Shaping a minibinder for a UPF0102 protein

The starting design is a helical minibinder of 66 residues that rests its first two helices against the target, UPF0102 protein SAMN02927928_3074. All structures and outcomes here are computed predictions, not experimental measurements.

Target sequence: MDKALRGAKAHKRGHLAEYVALIHLMLKGYRILGFRLKMPQGEIDILAQKGTRLHLVEVKQRRSHEEAFETVSTIQQERLWQAGLALLEKKPRLRKLDLVIDLYTIAPGQWPRHQINAFEKIERF

Starting binder sequence: MSLKEILNKLAKEKSEKLKKSSGGEAEPARGELAIIIKLANNSGIEFDFENKDDDFLAAKKLAKKP

Predicted starting complex, target first:
């Protein structure tokens, strides 16, 4: 218990889970375009591109993958979508990409899980 | 595959990409390489290759930033 609390605290400061996600995405062929991007709508954990998609990757570490998924509220999902739309407006070279929100989850004793387009939106440009 | 092998593979791939990059593609590739170098440094892992390119050295400088 105490080590888990210390690990969670160190994770928050050092973003260890995010580094795991970054390396894993690179191995899967993603191009990392940004890390800990601060936007008026909030921070984007990882911004990545593969093919015609621009991925906003949210990284969560919880007791289980299901719990991690449940922690991403509809408010957080909307903020991520608005941040992604703002990026497309600011950076014309990204504008033609399909914007998706991914969830990267880490749970003890289990392999990390990358859920592409975990919070599907119907409207995209 | 061990962490050392993974980081060496990625560092080589991103270094080659950086050598071939121009314009706006160089900055993301340098950032990717800096991430790899920072994790290697924090893990006590030394790369099994030597790279003295200015771009690689710039990535090492980025890896030292908080």
């Amino acid at each position: 218990m105490d080590k888990a609390l210390r690990g969670a605290k160190a994770h928050k400061r050092g973003h260890l889970a995010e580094y795991v996600a970054l390396i894993h995405l690179m191995l899967k062929g993603y191009r990392i375009l940004g890390f800990r991007l601060k936007m008026p709508q909030g921070e984007i954990d990882i911004l990545a591109q593969k093919g015609t998609r621009l991925h906003l990757v949210e990284v969560k570490q919880r007791r289980s993958h299901e719990e991690a998924f449940e922690t991403v509220s509809t408010i957080q999902q909307e903020r991520l979508w608005q941040a992604g739309l703002a990026l497309l407006e600011k950076k014309p070279r990204l504008r033609k990409l399909d914007l998706v929100i991914d969830l990267y989850t880490i749970a003890p004793g289990q392999w990390p899980r990358h859920q592409i387009n975990a919070f599907e939106k119907i409207e995209r440009f | 595959m061990s962490l050392k092998e993974i980081l060496n593979k990625l560092a080589k791939e991103k270094s080659e990409k950086l050598k071939k990059s121009s314009g706006g593609e160089a900055e993301p590739a340098r950032g990717e390489l800096a991430i790899i170098i920072k994790l290697a440094n924090n893990s006590g892992i030394e790369f099994d290759f030597e790279n003295k390119d200015d771009d690689f050295l710039a990535a090492k400088k980025l890896a030292k930033k908080p």

From the binder's first helix, Ile6, Leu7, Leu10 and Lys14 cover a hydrophobic patch formed by Ile23, Met26 and Leu27 on a target helix. From its second, Ile35, Ile36, Lys38 and Leu39 meet target Tyr19, Leu22, Ile23 and Met26. Binder Pro28 and Glu32 lie against a neighboring target strand. Each mutant is built on and compared with the reference, the best design so far.

What does Leu10Met do in the binder's first helix?

Prediction: Affinity falls sharply. Leucine lies against target Ile23, Met26 and Leu27, whereas the mutant cannot be placed reliably. A compact, branched side chain may suit this patch better than a long, flexible one.

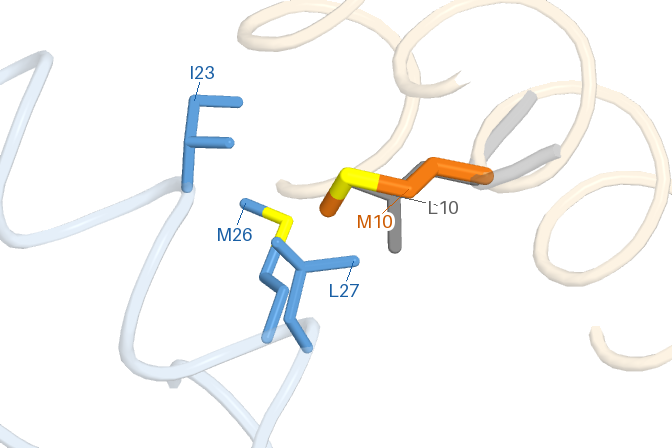
Leu10Met overlaid on the reference pose, with the old side chain gray, the new one orange, and target Ile23, Met26 and Leu27 blue. Each close-up shows one of several predicted models, with close polar atoms joined by dashes; some don't hold up in repeat predictions, and the text doesn't count them.

How does Pro28Tyr fare in the second helix?

Prediction: The mutant binds much more tightly and becomes the reference. Proline touches only target Leu33, while tyrosine also reaches Arg31, although binder Lys14 leaves target Met26. The broad ring probably covers the strand more fully.

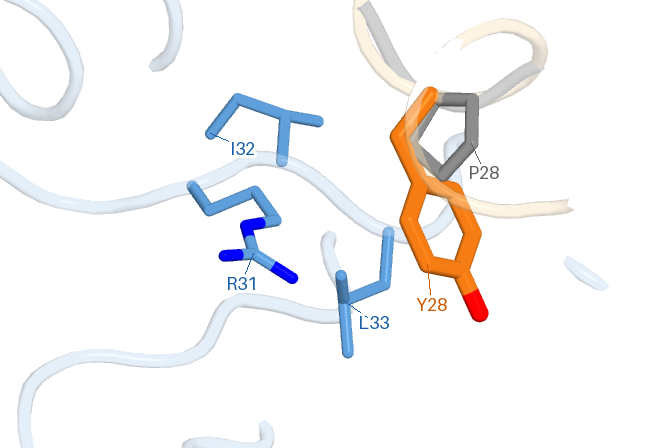
Pro28Tyr beside target Arg31, Ile32 and Leu33.

What follows from Gly24Glu + Asn41Glu + Asn42Lys, all in the second helix?

Prediction: Affinity rises, and all three are carried forward. Where glycine only grazes target Arg93, Glu24 forms salt bridges with Lys91 and Arg93. Position 42 trades a faint contact with target Lys12 for packing against Tyr19, and binder Glu25 gains a salt bridge to target Arg31. Position 41 has no lasting contact either way. Charge pairing plausibly helps, but no mutation can be credited alone.

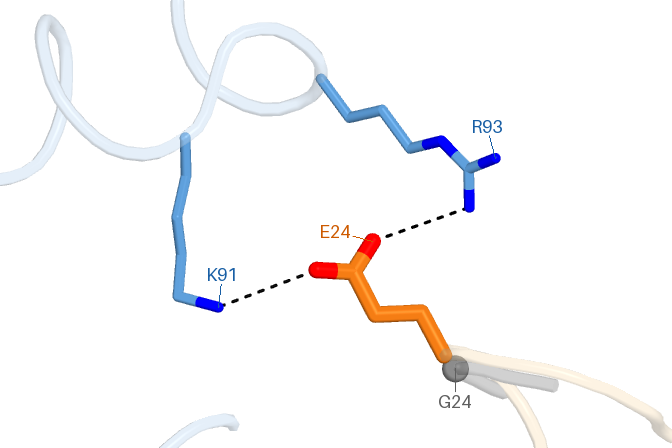
Gly24Glu with target Lys91 and Arg93.

Does Ile35Val + Asp54Gly make a difference?

Prediction: The pair is tolerated, with affinity about level, and the reference stays. Valine keeps isoleucine's contacts with target Tyr19, Leu22 and Met26, so a slightly smaller hydrophobic residue seems sufficient. Position 54, in the third helix, holds no steady contact before or after.

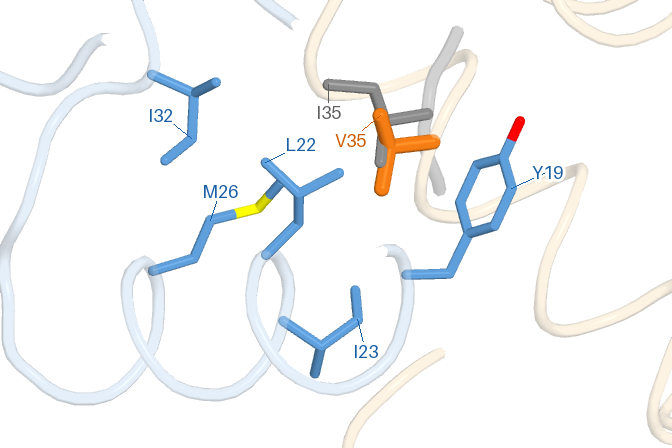
Ile35Val among target Tyr19, Leu22 and Met26.

What happens when Glu32Arg reverses a charge in the second helix?

Prediction: Binding is far weaker. Glutamate rests against target Met26 and Ile32 and hydrogen-bonds to the Ile32 backbone, while the mutant has no dependable pose. Arginine's side chain cannot accept such a bond and may also be repelled by target Arg31.

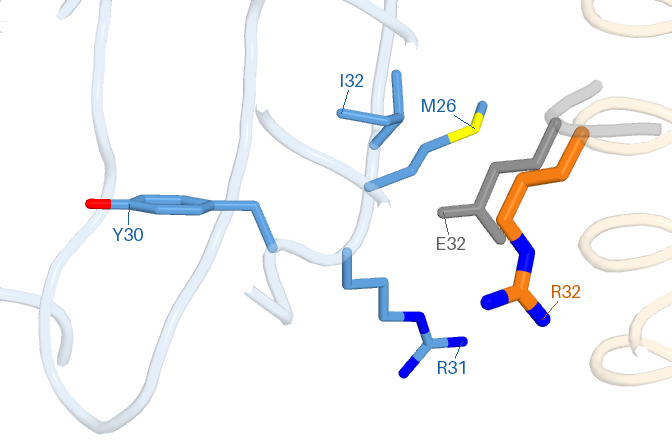
Glu32Arg near target Met26, Arg31 and Ile32.

How does the binder respond to Leu10Pro + Lys38Gln?

Prediction: Affinity falls. Pro10 retains target Leu27 but loses Ile23 and Met26, and binder Ile6 slips off Leu27. Gln38 keeps lysine's packing against target Tyr19 and adds hydrogen bonds to it and to the His11 backbone. Proline probably disturbs the first helix more than these bonds can repay.

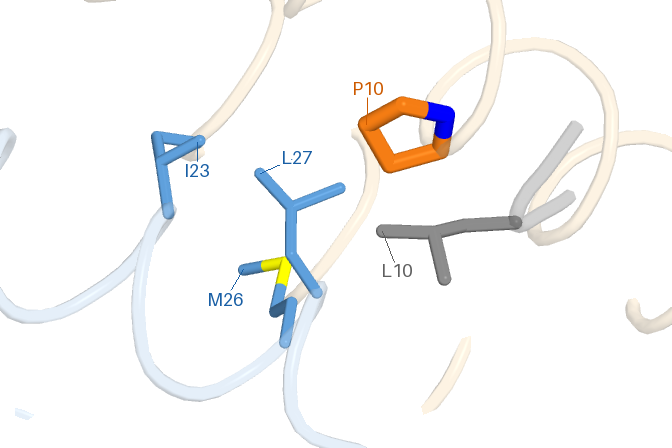
Leu10Pro facing target Ile23, Met26 and Leu27.

What comes of Ile6Phe + Glu32Met + Leu39Ile?

Prediction: The combination is severely damaging. In the reference, Ile6 meets target Leu27, Leu39 meets target Tyr19 and Ile23, and Glu32 bonds to the target backbone. The mutant's placement is uncertain. Losing the hydrogen bond is a plausible cause, though the other mutations may contribute.

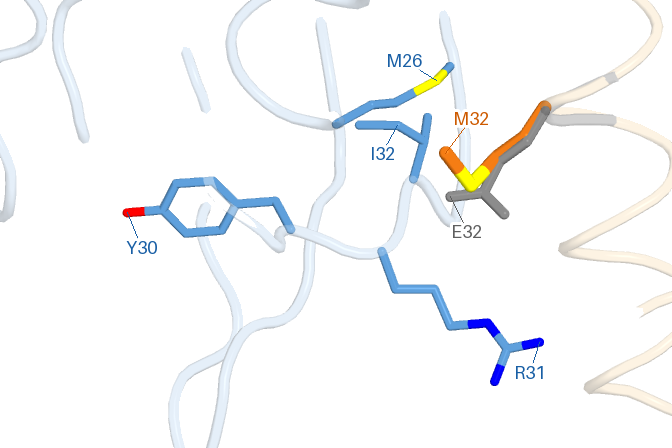
Glu32Met overlaid on the reference pose, with target Met26, Arg31 and Ile32.

And Lys19Ala + Glu32Leu?

Prediction: Affinity drops steeply, and no trustworthy pose emerges. Binder Lys19, in the first helix, has no stable contact to lose, so suspicion falls on position 32, where leucine offers bulk but no side-chain acceptor for the target backbone.

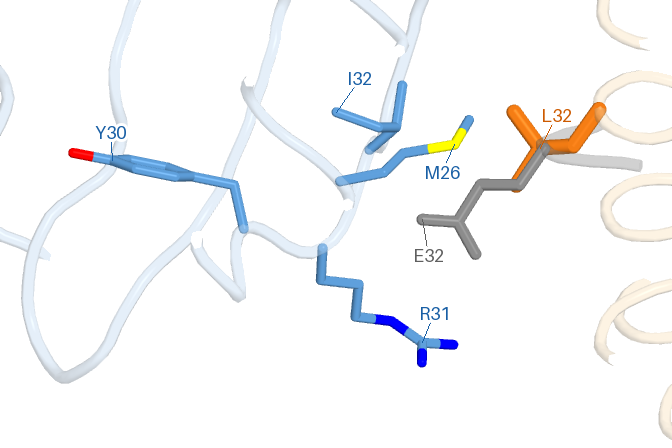
Glu32Leu beside target Met26, Arg31 and Ile32.

Does Pro66Leu, at the binder's C-terminus, matter?

Prediction: It is advantageous and joins the reference. Proline makes no sustained contact, whereas leucine settles against target Tyr19, apparently extending the hydrophobic interface to the binder's tail.

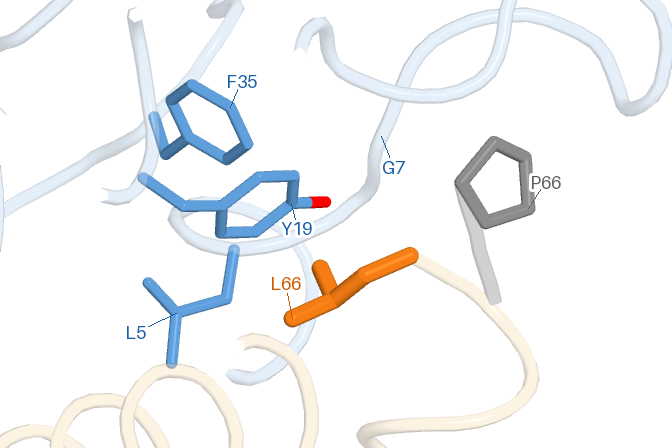
Pro66Leu with the earlier binder overlaid on the new pose, near target Leu5, Tyr19 and Phe35.

What is the effect of Glu24Tyr + Ile35Thr + Leu39Lys along the second helix?

Prediction: The mutant binds far more weakly and has no reliable placement. It removes the charge that pairs with target Arg93 and puts polar side chains where Ile35 and Leu39 cover target Leu22, Met26 and Ile23. Any of these changes could be costly.

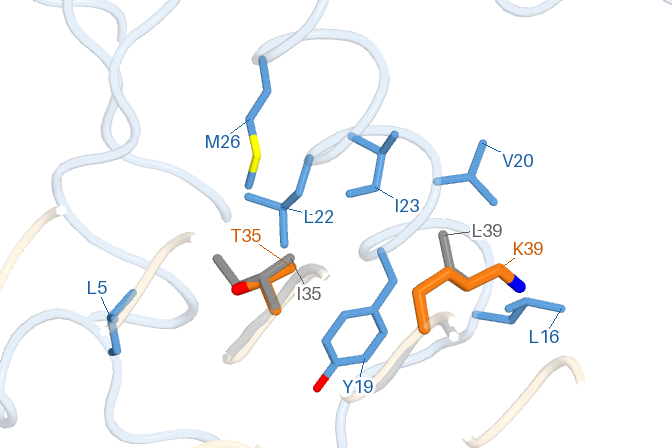
Ile35Thr + Leu39Lys overlaid on the reference pose, with target Tyr19, Leu22, Ile23 and Met26.

Where does Leu10Ala + Glu27Val lead?

Prediction: Affinity falls a long way. Alanine keeps none of leucine's contacts with target Ile23, Met26 and Leu27, and binder position 27 has no steady partner in either form. Lost packing at position 10 is the likelier explanation.

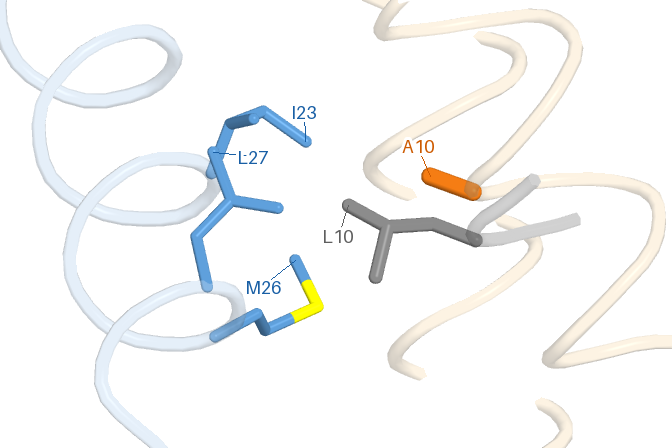
Leu10Ala opposite target Ile23, Met26 and Leu27.

How does Lys17Asp + Glu32Ile turn out?

Prediction: It is strongly damaging. Aspartate removes a positive charge from the first helix near target Arg31, but isoleucine cannot reproduce glutamate's bond to the target backbone, and the pose is unresolved. Any electrostatic relief seems outweighed.

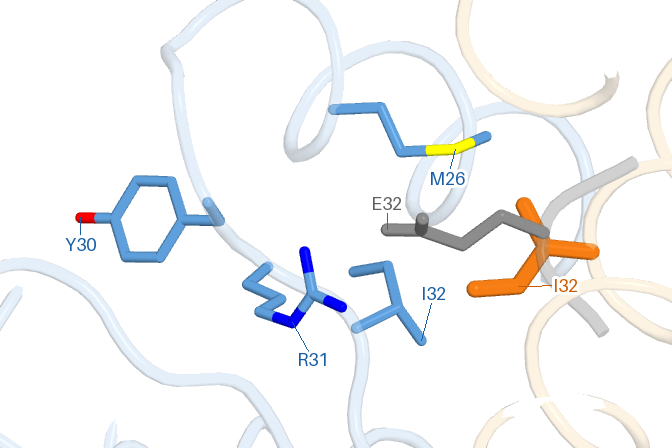
Glu32Ile with target Met26, Arg31 and Ile32.

What about Leu10Met + Tyr28Met?

Prediction: Binding weakens. Met10 retains target Ile23, Met26 and Leu27, and Met28 retains target Arg31 and Leu33. Binder Ile36 loses target Met26, while target Arg31 gains both a salt bridge from Glu32 and a nearby like charge from Lys14. These mixed changes do not clearly explain the decline.

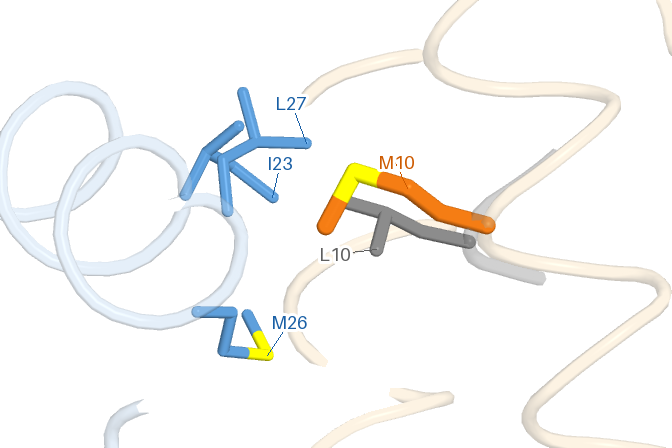
Leu10Met beside target Ile23, Met26 and Leu27.

What does Lys17Gln + Leu39Met bring?

Prediction: Affinity rises, making this the reference. Where leucine touches target Ile23, Met39 spans Leu16, Tyr19 and Ile23. Neutral Gln17 just brushes target Arg31, and binder Glu32 gains packing and a salt bridge there, although binder Lys14 brings its positive charge close. Wider hydrophobic coverage and altered charge pairing may both contribute.

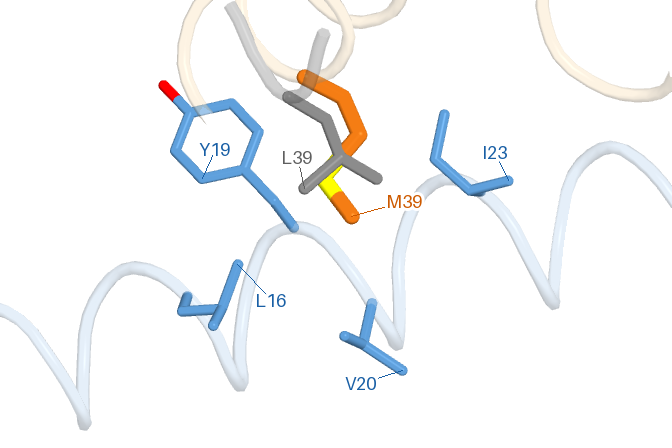
Leu39Met among target Leu16, Tyr19, Val20 and Ile23.

How does Ile6Glu + Glu24Asp + Ile36Met compare?

Prediction: It binds much more weakly. Glu6 scarcely reaches target Leu27, the shorter Asp24 keeps the salt bridge to target Arg93 but not Lys91, and binder Leu10 loses target Ile23. Met36 touches target Ile23 as well as Met26, which apparently cannot compensate.

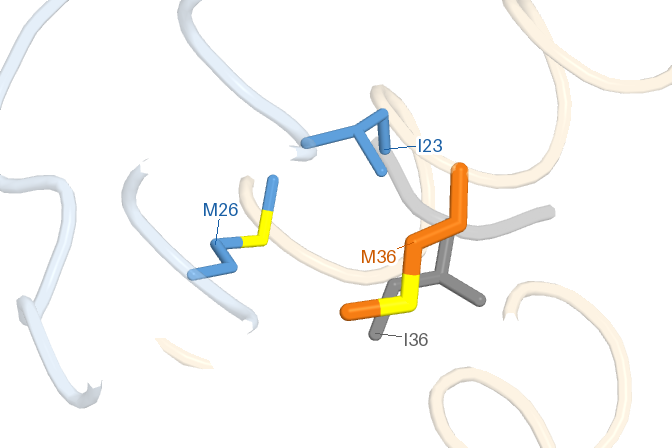
Ile36Met with target Ile23 and Met26.

What results from Gln17Lys + Ile36Val + Ile45Val?

Prediction: Affinity is essentially unchanged, and the reference stands. Val36 still meets target Met26, position 17 still skims target Arg31, and loop position 45 remains without a steady partner. Binder Lys14 shifts from target Arg31 to Met26, and Glu32 loses its Arg31 contacts. This suggests that neither Gln17 nor that salt bridge is essential.

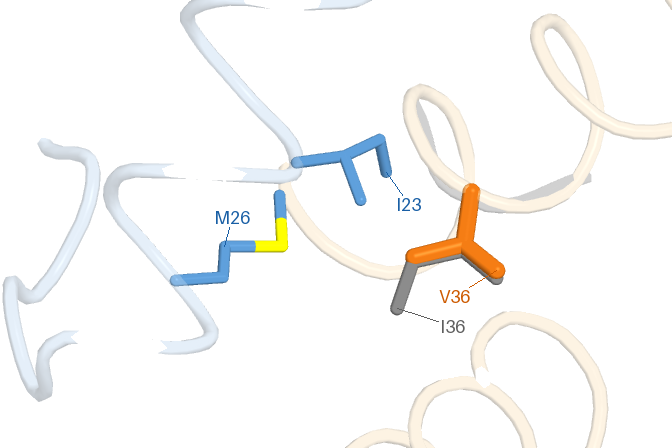
Ile36Val near target Ile23 and Met26.

What does Leu7Tyr do in the first helix?

Prediction: Affinity falls. Both side chains lie against target Ile23, but binder Lys42 loses target Tyr19. The larger ring may shift the binder, though the local contacts give no clear reason.

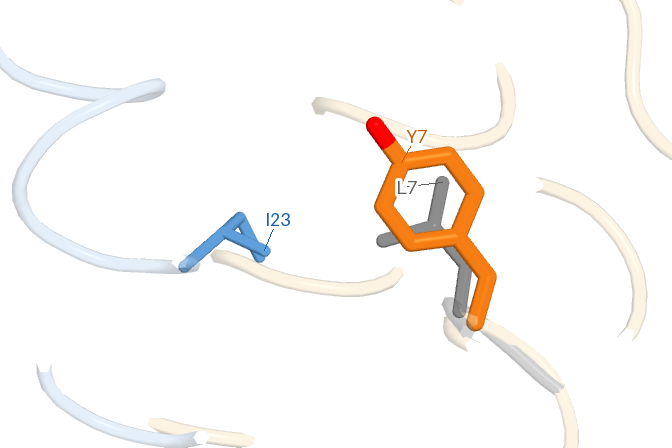
Leu7Tyr beside target Ile23.

The best design overall carries Lys17Gln + Gly24Glu + Pro28Tyr + Leu39Met + Asn41Glu + Asn42Lys + Pro66Leu. It is predicted to bind far more tightly than the start, with a confidently modelled interface.

Final binder sequence: MSLKEILNKLAKEKSEQLKKSSGEEAEYARGELAIIIKMAEKSGIEFDFENKDDDFLAAKKLAKKL

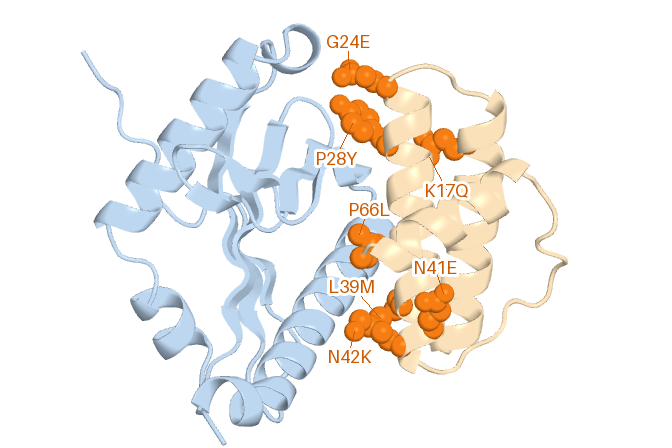
The final complex, with the target pale blue, the binder pale orange, and side chains that differ from the start as orange spheres.

The predictions favor hydrophobic cover over the target helix from Leu16 to Leu27. On the binder, that means Ile6, Leu7 and especially Leu10, isoleucine or valine at 35 and 36, and methionine at 39, though Met39 is never tested alone. Binder Leu66 joins Lys38 and Lys42 around target Tyr19. Along the target strand, the predictions favor tyrosine at binder position 28 and glutamate at 32, bonded to the backbone of target Ile32. Binder Glu24 and Glu25 appear to complement the target's basic Lys91, Arg93 and Arg31.

The predictions argue against replacing binder Glu32 or Leu10, since every mutant that does so loses computed affinity, and against tyrosine at 7. Polar or charged residues at 6, 35 and 39 also look unfavorable, though that evidence comes only from combined mutations.